The target was a phospholipase D-like domain-containing protein from Brevundimonas.

Target sequence: MTAQLDLAREEVLVMAFLFSNGRMVNALNRAAARGVRVRMVVSDMREGHPRVRAVQQRGVEVMTRDNLTQHSKYLVIDRRLVITGSQNFTFASQSNSENTLVIDDPRTVAAYVRNWERRAAGSRPARDRPMEQPQDAES

Starting nanobody, numbered sequentially along the chain: QVQLQESGGGLVQAGGSLRLSCKASGITLADYIMTWYRQAPGKERELVALIAGRGYSHTVDSVKGRFTISRDNVQNTVYLEMNNLKPEDTAVYYCNARHSGSIEGYWGQGTQVTVSS

The predicted pose of the binder on its target:
Amino acid sequence: MTAQLDLAREEVLVMAFLFSNGRMVNALNRAAARGVRVRMVVSDMREGHPRVRAVQQRGVEVMTRDNLTQHSKYLVIDRRLVITGSQNFTFASQSNSENTLVIDDPRTVAAYVRNWERRAAGSRPARDRPMEQPQDAES
Amino acid sequence: QVQLQESGGGLVQAGGSLRLSCKASGITLADYIMTWYRQAPGKERELVALIAGRGYSHTVDSVKGRFTISRDNVQNTVYLEMNNLKPEDTAVYYCNARHSGSIEGYWGQGTQVTVSS
Repeated sequence: MTAQLDLAREEVLVMAFLFSNGRMVNALNRAAARGVRVRMVVSDMREGHPRVRAVQQRGVEVMTRDNLTQHSKYLVIDRRLVITGSQNFTFASQSNSENTLVIDDPRTVAAYVRNWERRAAGSRPARDRPMEQPQDAES
Repeated sequence: QVQLQESGGGLVQAGGSLRLSCKASGITLADYIMTWYRQAPGKERELVALIAGRGYSHTVDSVKGRFTISRDNVQNTVYLEMNNLKPEDTAVYYCNARHSGSIEGYWGQGTQVTVSS
């Protein structure tokens, strides 16, 4: 769930989030349009994906790293809130789309920021390359 | 047993004001992240405002400057002050409570807000 992105005022950090639908693209682009600095680390398997390029073209800072095999998927909003999706600290991933963890504990938020920064430090700017797949209508 | 009870909804003319209340029992509100959502008929539920126990509070851009979220820890109640109401604010408003890092959230039953043009 990406509803909390509309709260962002200053910064959004994104770790390896799945782009299963256009709602994430739209929410990130709305944040960028408001002047929020959006920075994202994605798997190199996602580099060049139409949804990744869609946010990149709207000013989202996209970085990539090889072998991002961790299934850690989270957002950090304004360095004050952590949002993690259906893959979380508990068994909530089998439930509906409303099972999102929201974390405001400062020490926990700081740990997520440090994790993001470590992953970003090992990353390079993602290349903006045309999609080679015919009729990428699912983006 | 945790209960959230919304109140303060009703019918109001465009430009008017309402204050919604969400009274909690069975939890200590200060330990929770409180969120107001709204759902118009035929629409998906959308987030309106959030107040966290550690001082973070914001509203979404579409209601910025018109709506204010606040809480009273003595009364164990969260408020949504709604000013300059517009017909597009018409919806059922729901209160949600979630402990930081918890998978479980609690929902109120909702209170109807209807803004006539």

Every structure and every effect on binding described here was computed, and none was measured.

The first design carried S100R, in the nanobody's CDR3. Given this mutation, the model expected greatly diminished binding. The serine had hydrogen-bonded to both the side chain and the backbone of the target's D104, while with arginine no reliable pose emerged. A positive charge beside an aspartate looks attractive, but the spot probably needed a short side chain. The starting nanobody remained the incumbent.

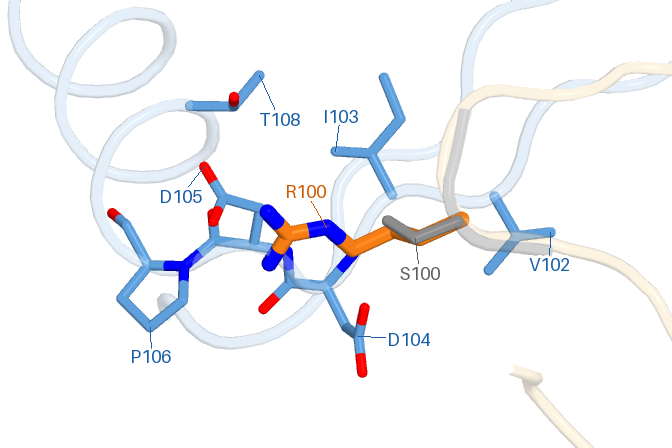
S100R near the target's D104 and D105, with the old side chain in gray, the new one in orange and target residues in blue. Each close-up shows one of several predicted models, with close polar atoms joined by dashes; the discussion ignores those that don't recur across predictions.

Under H58R, in CDR2, predicted affinity went up sharply. Arginine kept the histidine's packing against the target's L7 and R9 and added a salt bridge to its D78. Reaching that carboxylate plausibly outweighed the cost of putting a positive charge near R9. Further hydrogen bonds also appeared, from the binder's G53 to the target's R80 and from its S100 to the target's D105. This design became the incumbent.

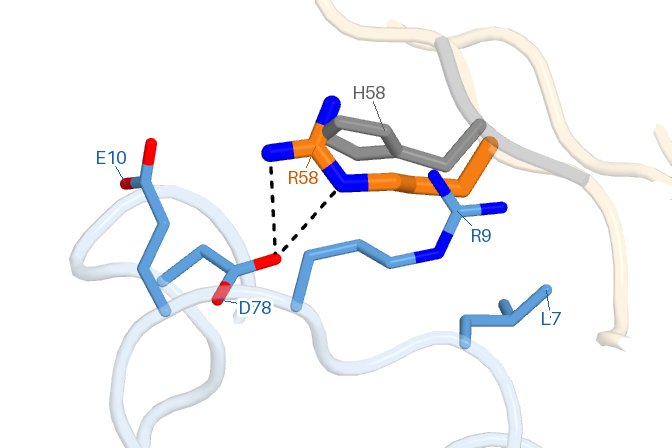
H58R with the target's L7, R9, E10 and D78.

After A52H, also in CDR2, the binder was predicted to hold the target far more loosely than the incumbent did. Alanine had rested against the target's D104. The histidine variant docked differently, with the new side chain meeting the target's E10 and the backbone of G35, which suggests that the original site had no room for a ring.

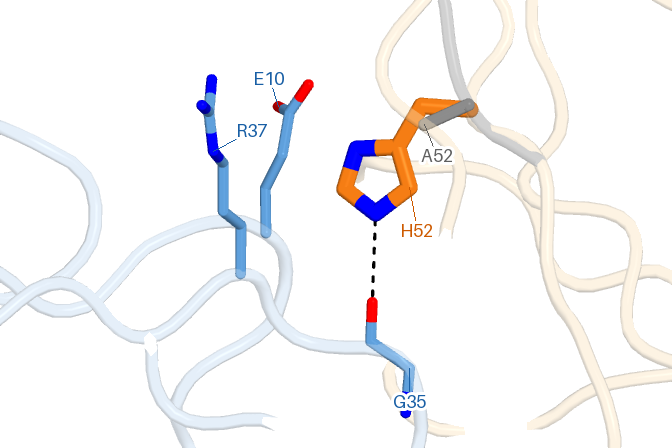
A52H with the target's E10, G35 and R37.

The next design paired Y56F in CDR2 with G105Q in CDR3. Given both, the model expected improved binding. Phenylalanine gave up the tyrosine's hydrogen bond and packing with the target's D78 but stayed against R80 and L81, a suitable surface for a nonpolar ring. Binder residue 105 made no lasting contact before or after. The binder's R54 traded a backbone hydrogen bond to the target's R80 for one to D104 and picked up a salt bridge to D105, while the hydrogen bonds gained with H58R disappeared. Neither mutation could be credited alone, and both passed into the new incumbent.

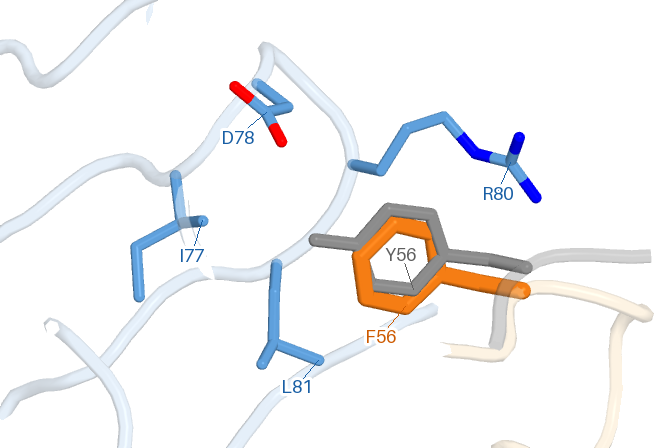
Y56F with the target's D78, R80 and L81.

Under A52L in CDR2 and R98Q in CDR3, predicted affinity went down. Leucine still lay against the target's D104, and glutamine preserved the arginine's hydrogen bond to the target's T100 backbone and its contact with V102. The losses were elsewhere in CDR2: R54 dropped its hydrogen bond to the target's D104 and its salt bridge to D105, and F56 left L81. R58 gained a hydrogen bond to the target's L7 backbone, but the pair was discarded.

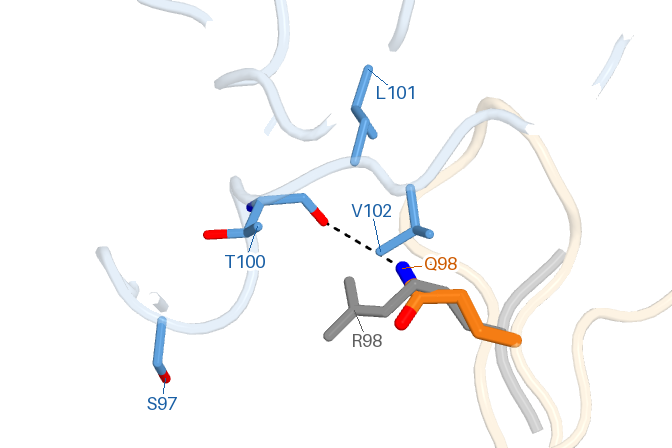
R98Q with the target's S97, T100, L101 and V102.

After G55S, the modelled hold on the target was much looser than the incumbent's. This CDR2 glycine had only grazed the target's R80, yet the serine variant found no dependable pose, so contacts did not explain the result. Glycine can adopt backbone angles that other residues resist, and the loop may have relied on that.

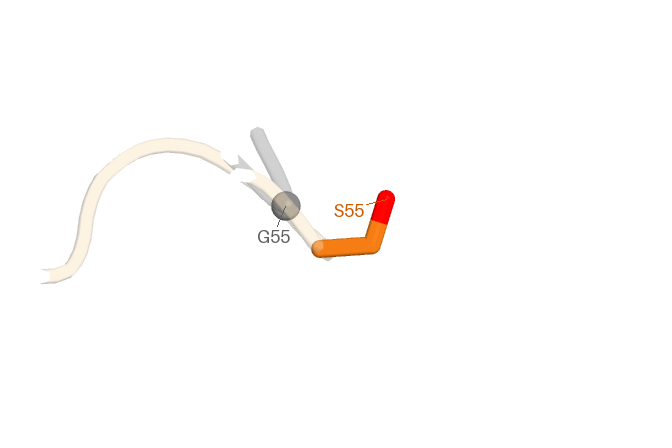
G55S, with no target residue close enough to be drawn.

Given S102K and I103L together in CDR3, the model expected essentially unaltered binding. The serine had brushed the target's T100 and L101, and lysine merely brushed L101. Leucine kept the isoleucine's contact with the target's N99 and also reached L101. That extra packing brought no evident benefit, and the incumbent stayed.

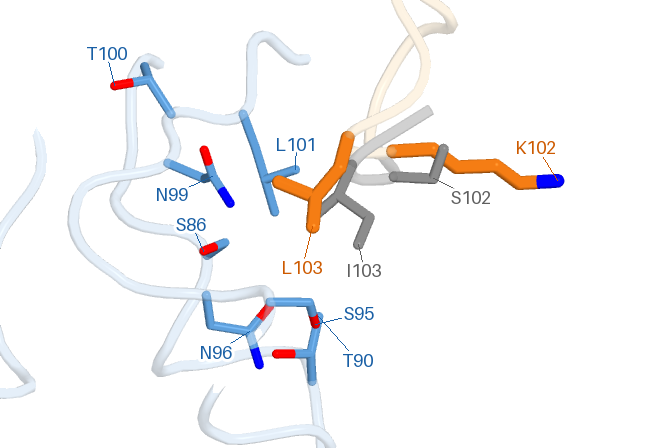
S102K and I103L with the target's N99, T100 and L101.

Under I33Y in CDR1 and F56Q in CDR2, predicted affinity fell steeply. Isoleucine had sat against the target's V102 and D104, and phenylalanine against its R80 and L81. The variant could not be placed with any certainty. Tyrosine may have crowded the first site, or glutamine may have been too polar for the second, but the design could not separate these effects.

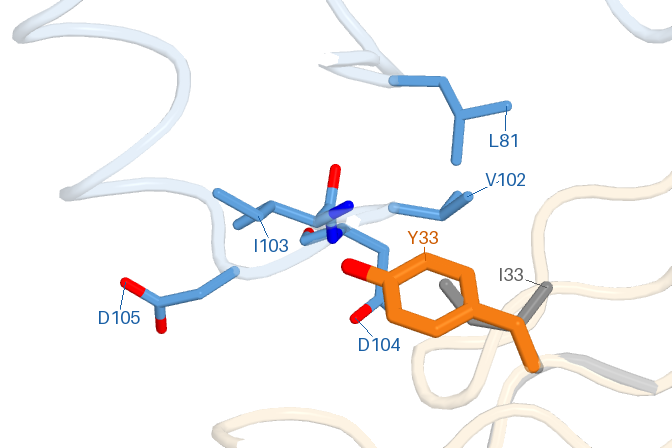
I33Y with the target's L81, V102 and D104.

After R58G in CDR2 and S100D in CDR3, the binder was expected to hold on far more weakly than the incumbent, and it had no convincing pose. Glycine removed the side chain that bridged to the target's D78 and lay across L7 and R9. Aspartate put a negative charge where serine had hydrogen-bonded to the target's D104, itself acidic. Either could have been enough.

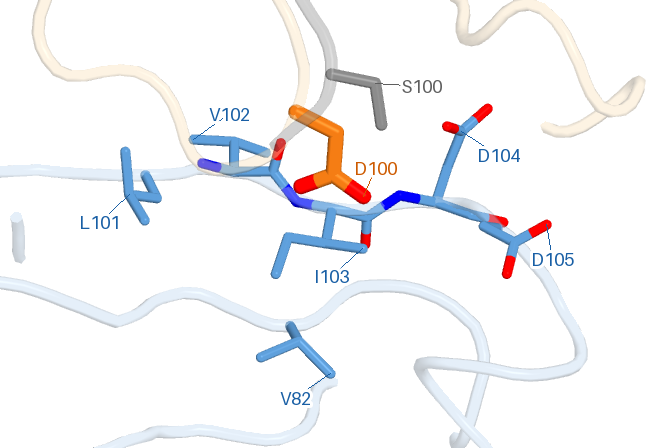
S100D with the target's V102, D104 and D105.

Given R54K in CDR2, the model expected severely diminished binding. Arginine had packed against the target's D104 and P106, formed a salt bridge with D105 and hydrogen-bonded to D104 through its own backbone. Lysine kept the charge but yielded no trustworthy pose, hinting that arginine's reach and flat guanidinium group mattered.

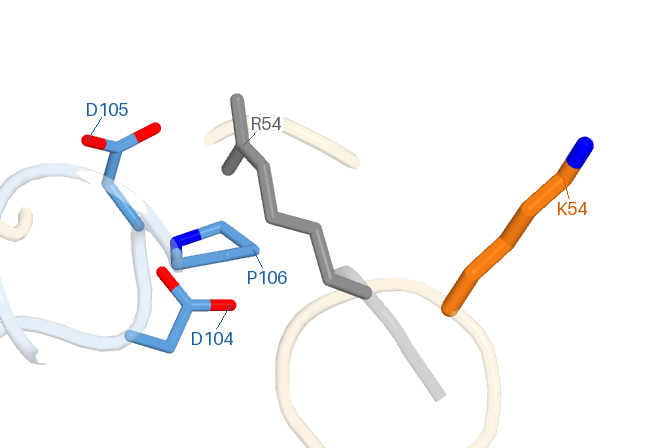
R54K with the target's D104, D105 and P106.

Under R98Q alone, predicted affinity held roughly steady. Glutamine retained the hydrogen bond to the target's T100 backbone, although the contact with V102 went, as did the salt bridge from the binder's R54 to the target's D105. A charge at binder position 98 thus seemed dispensable, pointing to A52L as the likelier cause of the earlier pair's decline. The incumbent kept its arginine.

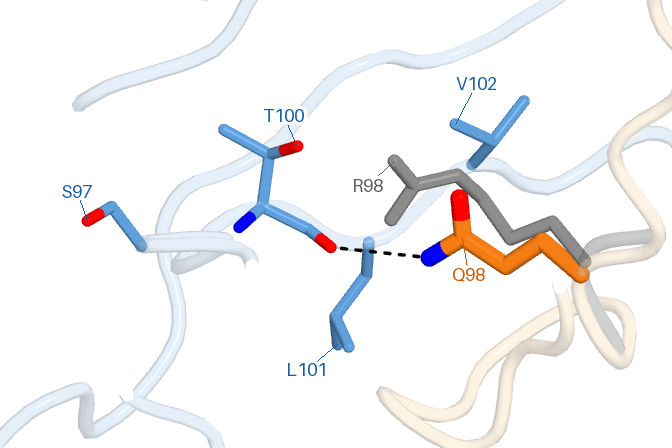
R98Q with the target's T100 and V102.

After R98H, the predicted grip was far looser than the incumbent's. The binder moved to another pose, in which histidine lay against the target's L101, I103 and Y112 and hydrogen-bonded to Y112. The original link to the target's T100 backbone was gone. A short, rigid ring perhaps could not reach it as the flexible arginine and glutamine had.

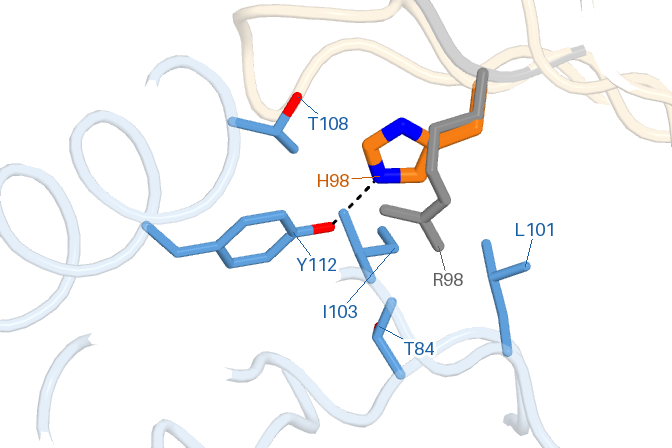
R98H with the target's L101, I103 and Y112.

Given R54Q, the model expected much weaker binding and offered no credible pose to replace the arginine's contacts with the target's D104, D105 and P106. Both a charged and a neutral substitute had now fared badly, while R98Q had shed the D105 salt bridge with little effect. Arginine's overall fit against this target loop therefore seemed more important than that bridge alone.

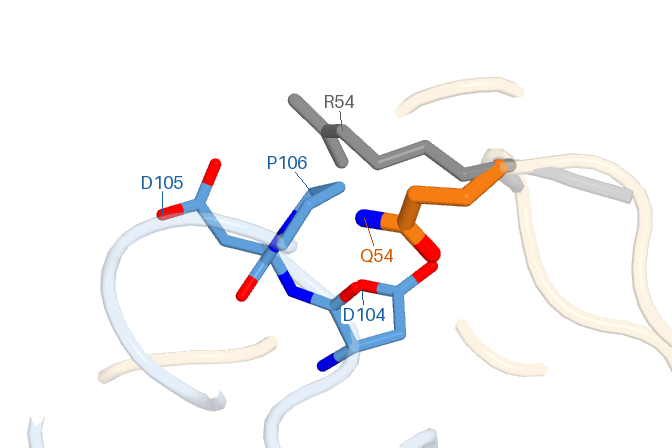
R54Q with the target's D104, D105 and P106.

Under R98Q combined with I103L, predicted affinity barely moved. Glutamine again kept the hydrogen bond to the target's T100 backbone and lost V102, while leucine added the target's L101 to the existing contact with N99. The combination gave no reason to replace the incumbent.

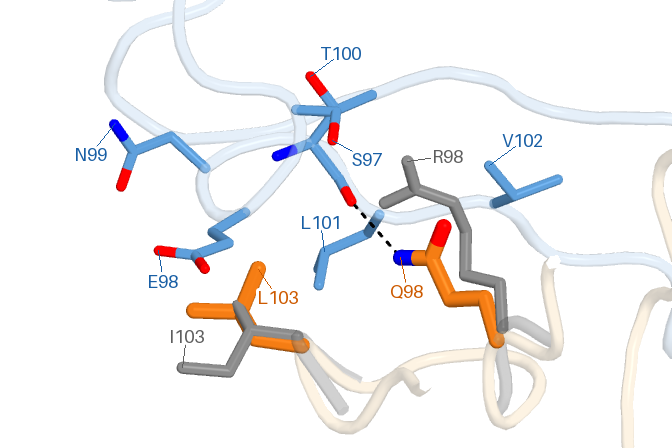
R98Q and I103L with the target's N99, T100, L101 and V102.

After I33P, the binder was predicted to hold on much less tightly than the incumbent, with no well-defined pose. Proline offers less reach than the isoleucine that had covered the target's V102 and D104. It also lacks a backbone NH and restricts the chain, so it may have distorted CDR1 as well.

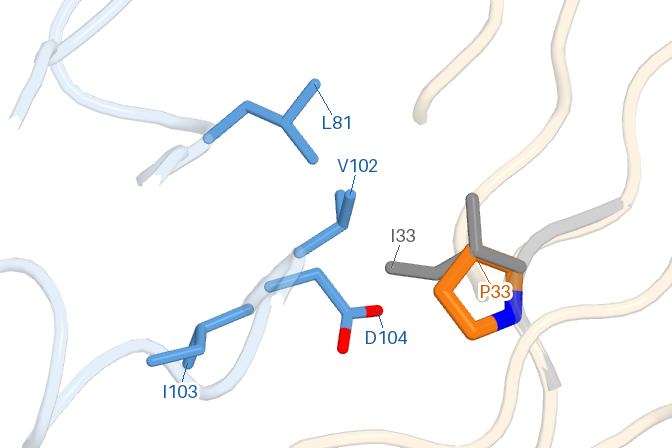
I33P with the target's V102 and D104.

Given I103L by itself, the model expected about the same binding. As in the paired designs, leucine touched the target's N99 and L101, where isoleucine touched only N99. The two equally sized hydrophobic side chains appeared interchangeable, and the incumbent was unchanged.

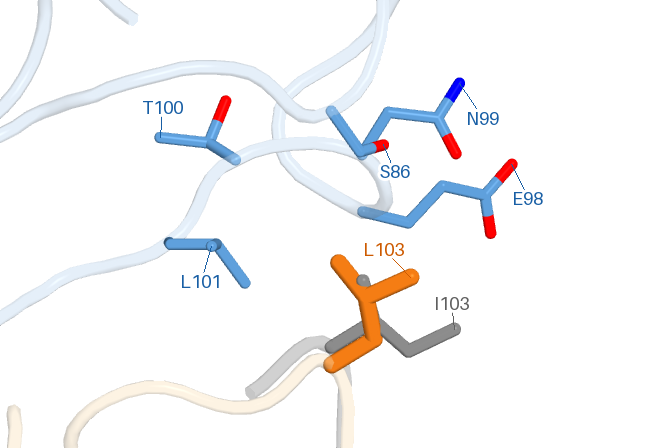
I103L with the target's N99 and L101.

Under I103T, predicted affinity dropped sharply. The isoleucine's contact with the target's N99 gave way to an uncertain pose. Threonine branches as isoleucine does but is smaller and polar. Since leucine had been tolerated, hydrophobic bulk was probably what this position required.

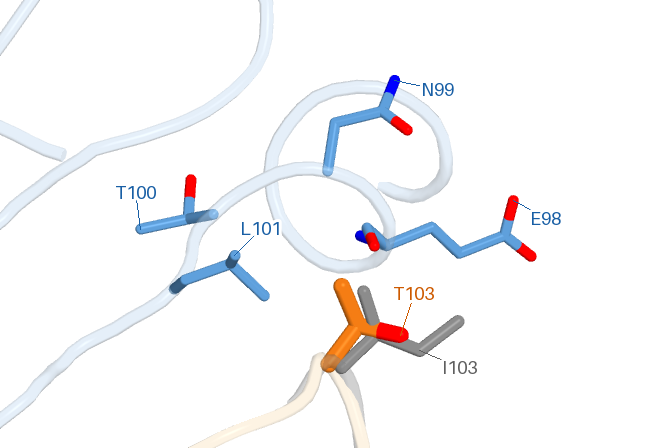
I103T with the target's E98, N99 and L101.

The best design overall carried H58R, Y56F and G105Q. It had a confidently modelled interface and was predicted to bind far better than the starting nanobody.

Final sequence: QVQLQESGGGLVQAGGSLRLSCKASGITLADYIMTWYRQAPGKERELVALIAGRGFSRTVDSVKGRFTISRDNVQNTVYLEMNNLKPEDTAVYYCNARHSGSIEQYWGQGTQVTVSS

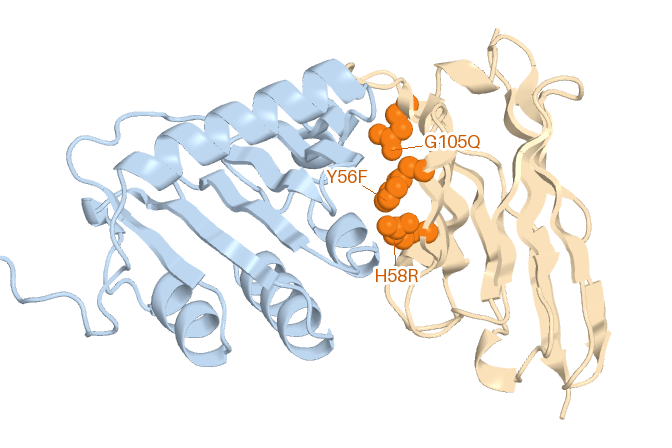
The final complex, with the target in pale blue, the binder in pale orange and the side chains that differ from the start as orange spheres.

The predictions favored a binder that fitted closely along the target's strand from T100 to V102 and the D104 loop beyond it. On the binder, that meant a small hydrogen-bonding serine at 100, a compact alanine at 52, isoleucine at 33 and arginine specifically at 54, with glycine beside it at 55. Position 98 accepted arginine or glutamine, both able to reach the target's backbone, and position 103 accepted isoleucine or leucine.

On the neighbouring patch, the clearest predicted gain came from arginine at binder position 58, pairing with the target's D78. An aromatic ring at 56 suited the target's R80 and L81 and did not appear to need a hydroxyl. The predictions argued against extra bulk at binder positions 52 and 100, proline at 33, histidine at 98, a small polar residue at 103, and even conservative-looking replacements at 54 and 55.